# Reshaping a minibinder for isopentenyl-diphosphate Delta-isomerase

The starting design is a 70-residue minibinder that rests two helices and a loop against its target, isopentenyl-diphosphate Delta-isomerase.

Target sequence: MNQMIEELLILVNQQDTPIGTMPKLLAHQRGCLHRAFSIFIFNHKNELLIQQRALHKYHSAGQWANSCCSHPRPQEETHDAALRRLNDELGFSTELKHVGEFIYKADVYGGLIEHEYDHLFVGYYDALVIPNPDEVSAIRWVSLDVLDKEIRIHPEKFTPWFKKIWEKYPLLNFYS

Starting binder: QKELYLLDYNPEELKLLVAFDRIFEKMFEKLMLKQKKNGPDEEEIEAFFEMYEESYEAFQEAIKELRKKQ

A model of the two together, with the target as the first chain:
């Protein structure tokens, strides 16, 4: 029995005000706007840590995304949730800086809809990363120039939300 | 519908919701595997979510009734 508590989402309005909770699968079927976060981890070489989603996920399985994406639990502060999930998925802790917000909506496989009020966090880490194999299929450190080319040439390998963030937020601003 | 979306759950309510949601999530995983094998069937997906939504609303109503009887 893993992560069932994390399967409750905070429903929000356009101002990120909580208006309810809902099970994760149903929220995605209805396309309800819910609170989320995305984490971007850089090393001293200005490379971004990206992860490959586990192959058993019912949407976007096997696609590459930013370092960590997840949801706060009901009544959990978003920064605390980001620290918790970073440790759970990637096995380390570091300071996280809130750098922006992004509302995202897209259709995904199975008739589901991603609709997120996404909080963006940046952090730094230079040691060995040992990801949780139950959550993460693979990781890579990739330079921003190489990543930009990969997204342009093979966009099908990357999650819809990662591509949307990439288009709207130049990640060099996060680093500097 | 806003009245059915509880902001908080106590620990006992969370255990029940987790069990409820696990059952439907497993059923959905089996449905998607079946459709990968047999091809897409939008009517099956629509019927599944209709049943899930009705069940969740009934669950929320039951929680509200239990809270009134405390």
């Amino acid at each position: 029995m893993n992560q069932m508590i994390e399967e409750l989402l905070i429903l929000v309005n356009q101002q990120d005000t909580p208006i309810g909770t809902m099970p994760k699968l149903l929220a995605h079927q209805r396309g309800c706007l819910h609170r989320a976060f995305s984490i971007f981890i850089f090393n001293h070489k200005n490379e971004l840590l990206i992860q490959q989603r586990a192959l058993h996920k019912y949407h976007s399985a096997g696609q590459w995304a930013n370092s960590c994406c997840s949801h706060p639990r009901p009544q959990e502060e978003t920064h605390d949730a980001a620290l918790r999930r970073l440790n759970d998925e990637l096995g380390f802790s570091t300071e996280l800086k809130h750098v922006g917000e992004f509302i995202y909506k897209a259709d995904v496989y199975g008739g589901l809809i991603e609709h997120e009020y996404d909080h963006l966090f940046v952090g730094y880490y230079d040691a060995l990363v040992i990801p949780n194999p139950d959550e993460v299929s693979a990781i890579r450190w990739v330079s921003l120039d190489v990543l930009d080319k990969e997204i342009r040439i093979h966009p099908e390998k990357f999650t819809p939300w990662f591509k949307k963030i990439w288009e709207k937020y130049p990640l060099l601003n996060f680093y500097s | 519908q806003k009245e059915l979306y509880l902001l908080d759950y106590n620990p006992e309510e969370l255990k029940l919701l987790v069990a409820f949601d696990r059952i439907f999530e497993k059923m959905f995983e089996k449905l998607m595997l079946k459709q990968k094998k047999n091809g897409p069937d939008e009517e099956e997906i629509e019927a599944f979510f209709e049943m899930y939504e009705e069940s969740y609303e009934a669950f929320q109503e039951a929680i509200k009734e239990l809270r009134k009887k405390q």

The binder's loop runs along target residues Pro18 to Met22. Its helices set Phe28, Phe49, Tyr52 and Tyr56 around target Pro23, Leu25 and Leu26, while its Glu53 forms a salt bridge with target Arg30.

All structures and binding effects here, however plausible, are computed rather than measured. Each candidate carries swaps in the binder and is compared with the baseline, the best design so far.

## Leu7 to Gln

Problem: Loop residue Leu7 lies against target Pro18, Ile19 and Gly20. Does Gln here give the target a stronger partner?

Solution: No, a predicted equivalent, so the baseline stays. The candidate has no reliable pose, but the tie suggests this greasy contact contributes little.

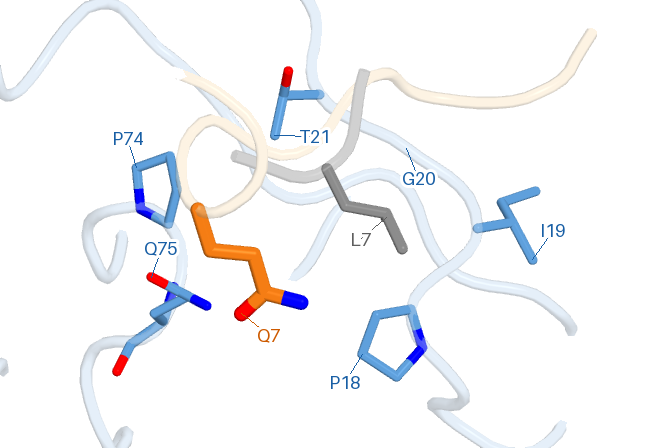
Leu7 to Gln (old side chain gray, new orange), overlaid on the baseline pose near target Pro18, Ile19 and Gly20 (blue). The close-ups each come from a single predicted structure, whose polar contacts are dashed; a bond that most other predictions lack is treated as absent in the text.

## Glu25 to Arg

Problem: Glu25, in the first helix, only grazes target Met4, Leu25 and Tyr58. Does Arg affect binding?

Solution: It seems to: predicted binding improves, and this becomes the baseline. Arg25 forms a salt bridge with target Glu7 and packs against target Leu25 and Tyr58. A long, positive side chain probably suits this acidic neighborhood better. The pose also shifts, bringing binder Leu14 onto target Met4 and Leu8 while binder Tyr5 loses its contacts.

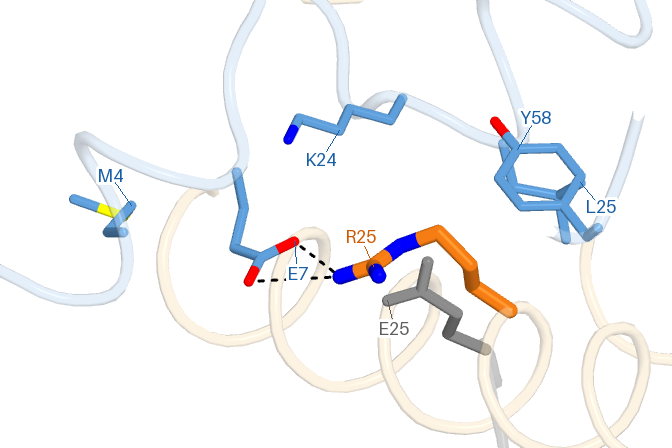
Glu25 to Arg, with target Glu7, Leu25 and Tyr58.

## Met32 to Arg, Phe48 to Tyr

Problem: Met32, in the first helix, rests on target Tyr109; Phe48, in the second, brushes target Leu25. Does a candidate with Arg32 and Tyr48 at least match the baseline?

Solution: No, it is predicted to fall far short, with no dependable pose. Both swaps add polarity where nonpolar packing may matter, and either could be responsible.

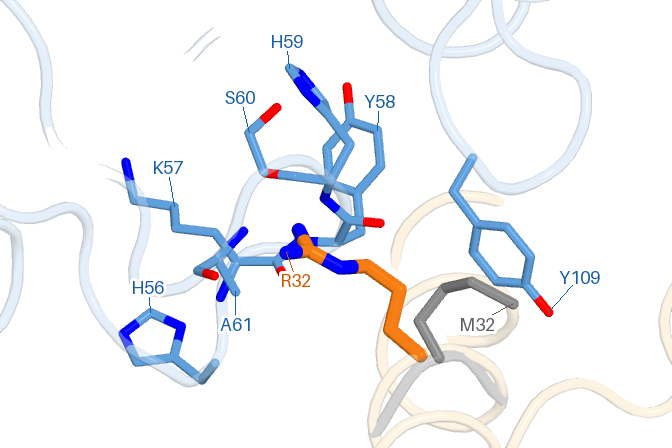
Met32 to Arg, overlaid on the baseline pose near target Tyr58 and Tyr109.

## Glu3 to Ile, Leu7 to Phe

Problem: In the loop, Glu3 skims target Arg30, and Leu7 now has no lasting contact. Is it correct that Ile3 with Phe7 outperforms the baseline?

Solution: Incorrect; it underperforms badly in the prediction, and its placement is uncertain. Such sparse original contacts don't explain the drop.

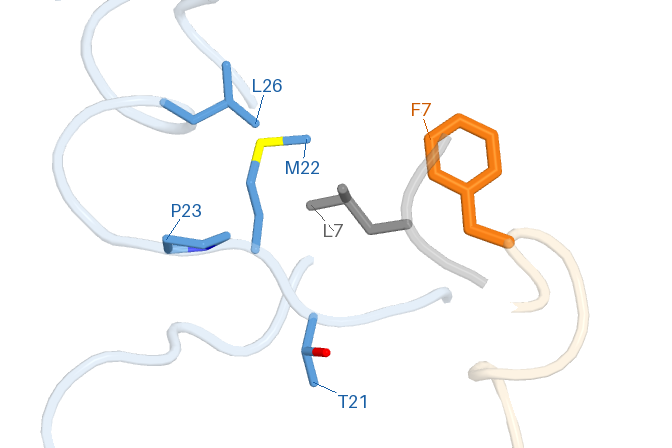
Leu7 to Phe, overlaid on the baseline pose near target Thr21, Met22 and Pro23.

## Asp21 to Ser, Arg22 to Gly

Problem: In the first helix, Asp21 hydrogen-bonds to the backbone of target Lys24, Leu25 and Leu26, and Arg22 pairs with target Glu7. Do Ser21 and Gly22 make a stronger partner?

Solution: No, a far weaker one is predicted, with no settled pose. Both charged groups disappear, and glycine may loosen the helix, so the cause can't be singled out.

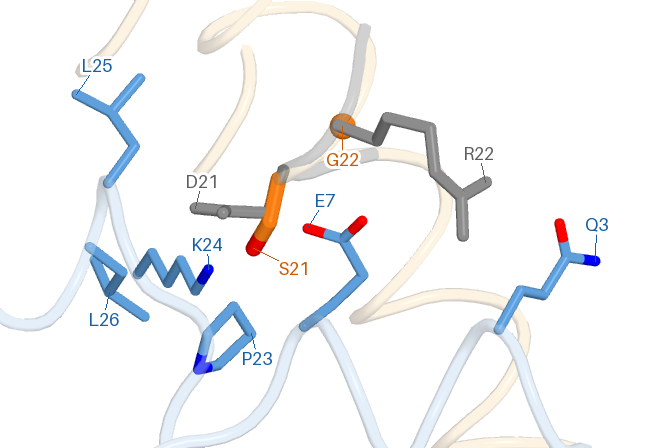
Asp21 to Ser and Arg22 to Gly, overlaid on the baseline pose near target Glu7, Lys24, Leu25 and Leu26.

## Tyr5 to Pro, Phe28 to Tyr

Problem: Loop residue Tyr5 grazes target Ile19, while Phe28, in the first helix, packs against target Gly110 and Leu112. Do Pro5 and Tyr28 affect binding?

Solution: They seem to: modelled binding improves, and both carry forward. Tyr28 keeps the ring's contacts, adds target Tyr58 and hydrogen-bonds to the backbone of target Gly110. Binder Asp41 also gains a backbone hydrogen bond with target Tyr109, while Pro5 makes no lasting contact. The new hydroxyl is a plausible contributor, though neither swap is tested alone.

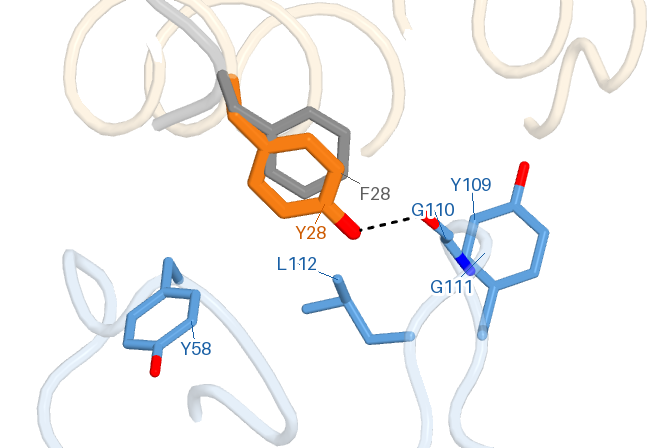
Phe28 to Tyr, with target Tyr58, Gly110 and Leu112.

## Leu6 to Gln, Gln35 to Ile

Problem: Loop residue Leu6 touches target Ile19, and Gln35, in the first helix, hydrogen-bonds to target Tyr109. Is the Gln6 and Ile35 candidate at least as good as the baseline?

Solution: No, it is expected to fall well below, and no clear pose emerges. Gln is less suited to greasy packing and Ile's side chain cannot hydrogen-bond; either may matter.

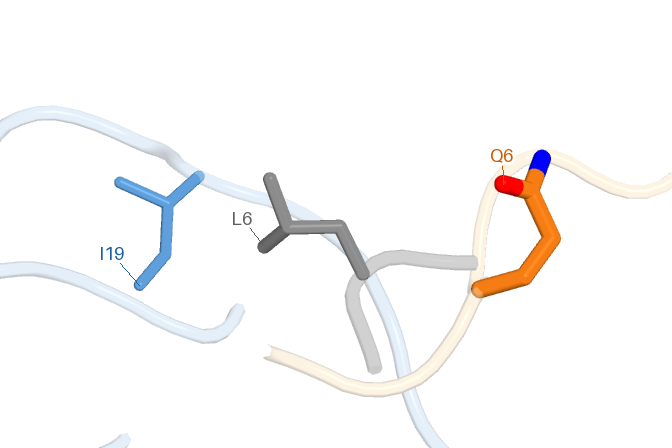
Leu6 to Gln, overlaid on the baseline pose beside target Ile19.

## Tyr28 to Glu

Problem: Tyr28 sits against target Tyr58, Gly110 and Leu112, hydrogen-bonding to the Gly110 backbone. Is it correct that Glu here outperforms the baseline?

Solution: Incorrect; predicted binding is far poorer, without a trustworthy pose. Glu probably fails to replace the ring's broad packing and puts a charge in a largely nonpolar niche.

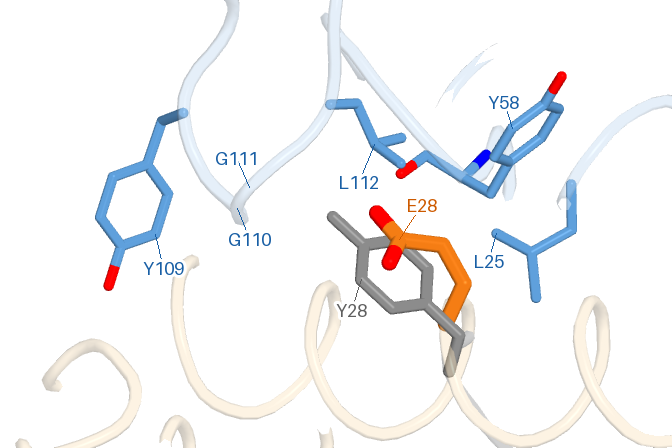
Tyr28 to Glu, overlaid on the baseline pose near target Tyr58, Gly110 and Leu112.

## Leu17 to Val

Problem: Leu17, in the first helix, leans on target Pro23. Does Val give the target a stronger partner?

Solution: No, a weaker one in the model. Val still touches target Pro23, so the contacts alone don't explain it. Its shorter reach or lower preference for helices might.

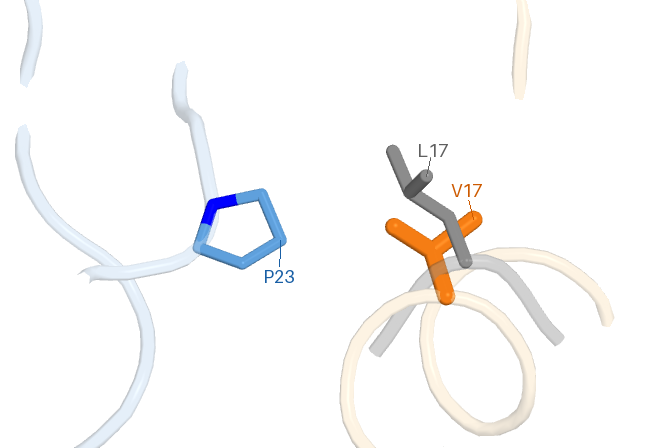
Leu17 to Val, with target Pro23.

## Asp21 to Asn, Phe24 to Tyr

Problem: Asp21 bonds to the target backbone from Lys24 to Leu26, and nearby binder Phe24 brushes target Leu25. Do Asn21 and Tyr24 affect binding?

Solution: They seem to: predicted binding weakens sharply, and the pose is unresolved. Asn keeps Asp's shape but loses its charge, which may weaken those bonds. The added hydroxyl on Tyr24 could also be responsible.

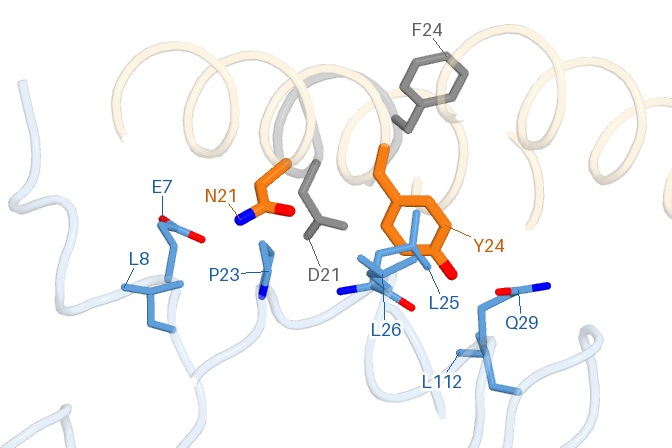
Asp21 to Asn and Phe24 to Tyr, overlaid on the baseline pose near target Pro23, Leu25 and Leu26.

## Val18 to Ala, Tyr52 to Met

Problem: Val18, in the first helix, contacts target Met4, Glu7 and Leu8; Tyr52, in the second, contacts target Leu25, Leu26 and Gln29. Does the Ala18 and Met52 candidate reach the baseline's level?

Solution: Yes, and it is predicted to surpass it, becoming the new baseline. Ala18 keeps target Glu7 and Leu8, and Met52 keeps the tyrosine's partners.

The pose shifts, bringing binder Tyr9, Leu17 and Phe20 onto target Thr21, Leu8 and Pro23, respectively. Binder Arg25 loses its salt bridge, and Asp21 its bond to target Leu26. Slimmer side chains may let the helices settle better, though the credit can't be divided.

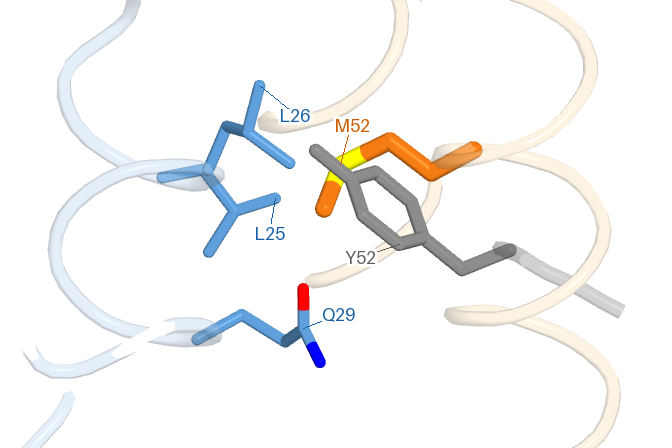
Tyr52 to Met, with target Leu25, Leu26 and Gln29.

## Arg25 to Glu, Glu53 to Ala

Problem: Arg25 packs against target Tyr58. Glu53, in the second helix, touches target Leu26 and forms a salt bridge with target Arg30. Is it correct that Glu25 with Ala53 outperforms the baseline?

Solution: Incorrect; it is computed to do far worse. Glu25 only skims target Leu25 and Tyr58, Ala53 holds no contact, and binder Ala18 and Asp21 lose touch with target Glu7. The missing salt bridge and an added acid near target Glu7 may both hurt.

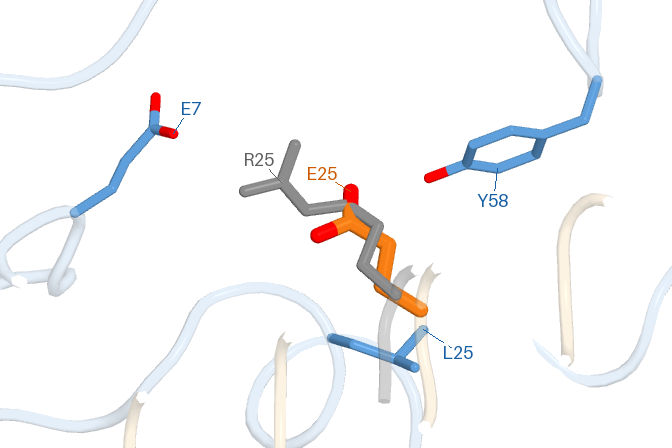
Arg25 to Glu, with target Glu7, Leu25 and Tyr58.

## Asp8 to Asn, Asp21 to Ala

Problem: Loop residue Asp8 has no lasting contact, while Asp21 hydrogen-bonds to the backbone of target Lys24 and Leu25. Do Asn8 and Ala21 make a stronger partner?

Solution: No, a much weaker one is predicted, with no reliable pose. Ala21 is the likelier cause, since a methyl group cannot accept hydrogen bonds.

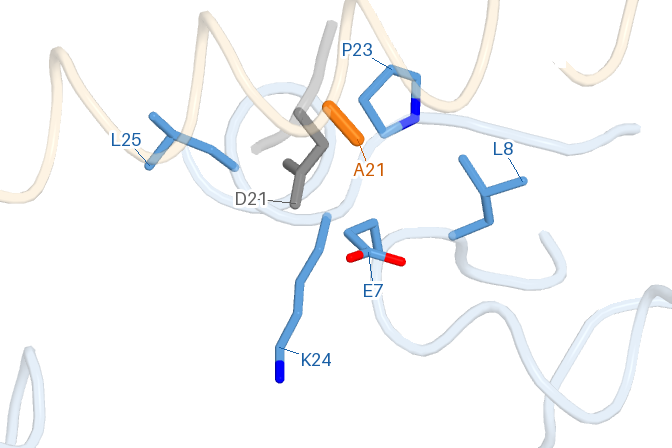
Asp21 to Ala, overlaid on the baseline pose near target Pro23, Lys24 and Leu25.

## Asp21 to Ala, Tyr56 to Trp

Problem: Asp21 holds the target backbone, and Tyr56, in the second helix, covers target Pro23 and Leu26. Do Ala21 and Trp56 affect binding?

Solution: They seem to: modelled binding drops steeply, leaving the pose uncertain. The larger ring evidently doesn't compensate for losing Asp21, but its own effect is unknown.

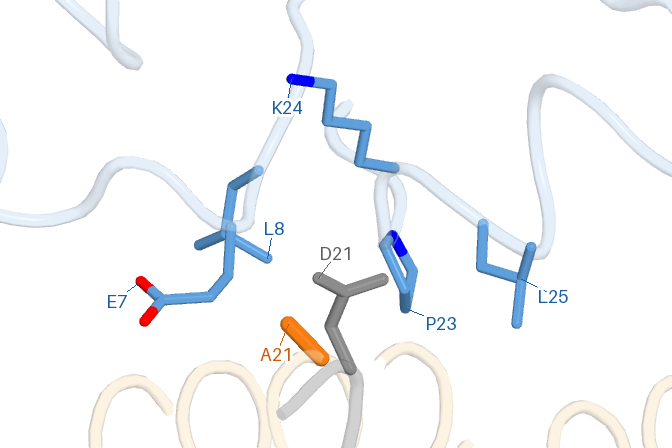
Asp21 to Ala, overlaid on the baseline pose beside target Lys24 and Leu25.

## Asp21 to Arg

Problem: Besides its backbone bonds, Asp21 packs against target Glu7, Pro23 and Lys24. Does Arg here at least equal the baseline?

Solution: No, it is predicted to fall far short, with no settled pose. Although target Glu7 is close, the backbone NH groups probably need a compact acceptor, and Arg is a bulky donor.

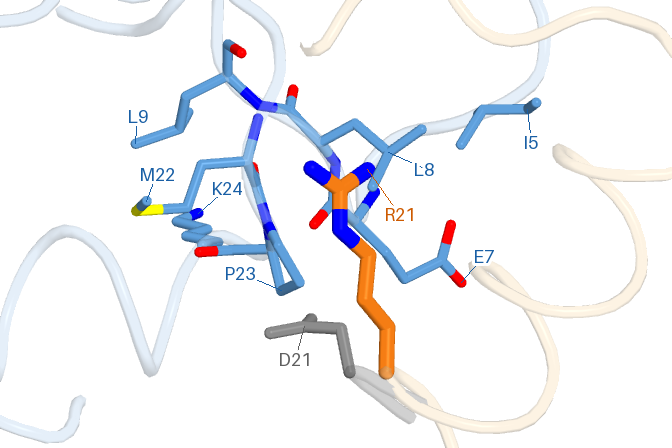
Asp21 to Arg, overlaid on the baseline pose near target Glu7, Pro23 and Lys24.

## Asp21 to Ala

Problem: Asp21 bonds to the backbone of target Lys24 and Leu25. Is it correct that Ala here, on its own, outperforms the baseline?

Solution: Incorrect; predicted binding is much poorer, and no clear pose emerges. This swap alone suffices for a large loss, probably because Asp caps exposed NH groups at the start of a target helix.

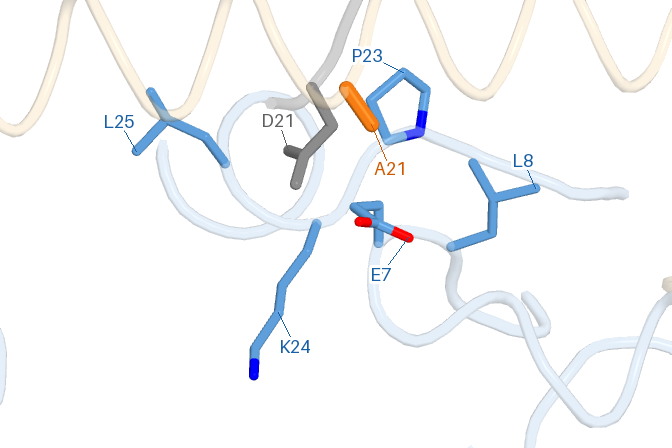
Asp21 to Ala, overlaid on the baseline pose among target Glu7, Lys24 and Leu25.

## Glu3 to Leu, Asp21 to Ala

Problem: Loop residue Glu3 has no lasting contact, while Asp21 meets the start of that target helix. Do Leu3 and Ala21 make a stronger partner?

Solution: No, a far weaker one in the model, lacking a dependable pose. Ala21 could account for this by itself, so little is learned about Leu3.

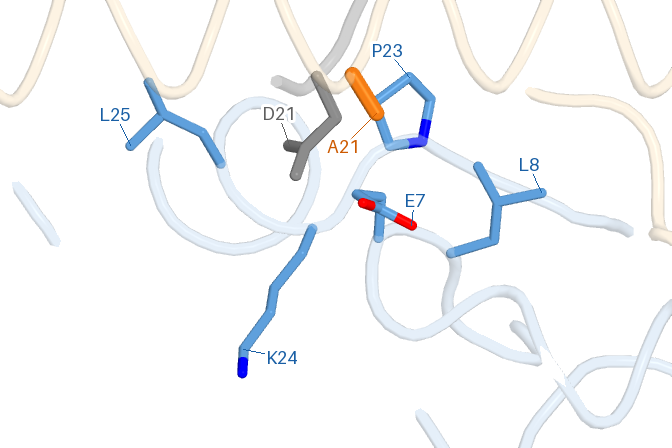
Asp21 to Ala, overlaid on the baseline pose by target Pro23, Lys24 and Leu25.

## Ala18 to Arg

Problem: Ala18 sits against target Glu7 and Leu8. Does Arg affect binding?

Solution: It seems to: predicted binding weakens. Arg18 touches the same residues but forms no salt bridge with target Glu7, so it may add bulk and charge for no return.

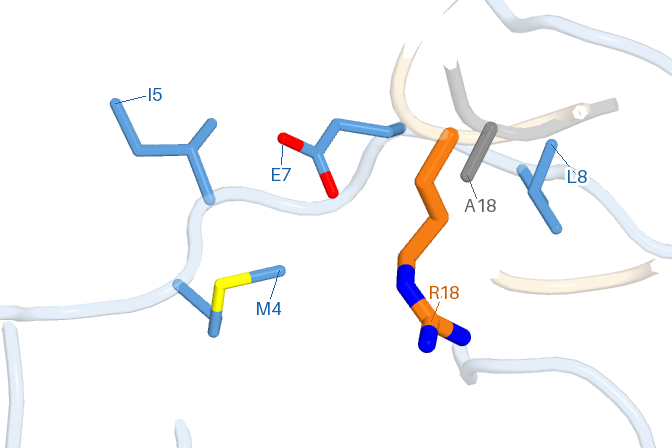
Ala18 to Arg, with target Glu7 and Leu8.

## What this target wants

The best design carries Tyr5 to Pro, Val18 to Ala, Glu25 to Arg, Phe28 to Tyr and Tyr52 to Met. It is predicted to bind far better than the start, with a confidently modelled interface.

Final binder: QKELPLLDYNPEELKLLAAFDRIFRKMYEKLMLKQKKNGPDEEEIEAFFEMMEESYEAFQEAIKELRKKQ

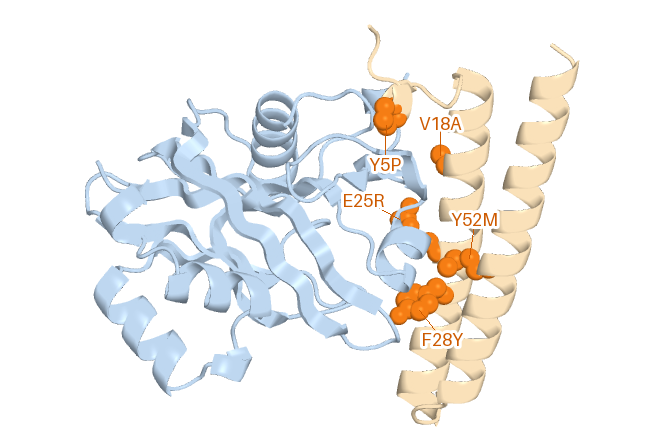
The final complex, with the target pale blue, the binder pale orange and the changed side chains as orange spheres.

Above all, the predictions favor Asp at binder position 21, accepting hydrogen bonds from the backbone of target Lys24 and Leu25. They also favor an aromatic ring at 28, where Tyr reaches the target Gly110 backbone, and Arg at 25 against target Tyr58.

Around target Leu8, Pro23, Leu25 and Leu26, the favored binder surface is largely nonpolar: Leu17, a small Ala18, Phe20, Phe48, Met52 and Tyr56. Binder Arg22 and Glu53 pair with target Glu7 and Arg30, though neither is tested alone.

The predictions argue against replacing binder Asp21, placing Glu at 25 or 28, shortening Leu17 to Val, or putting Arg at 18.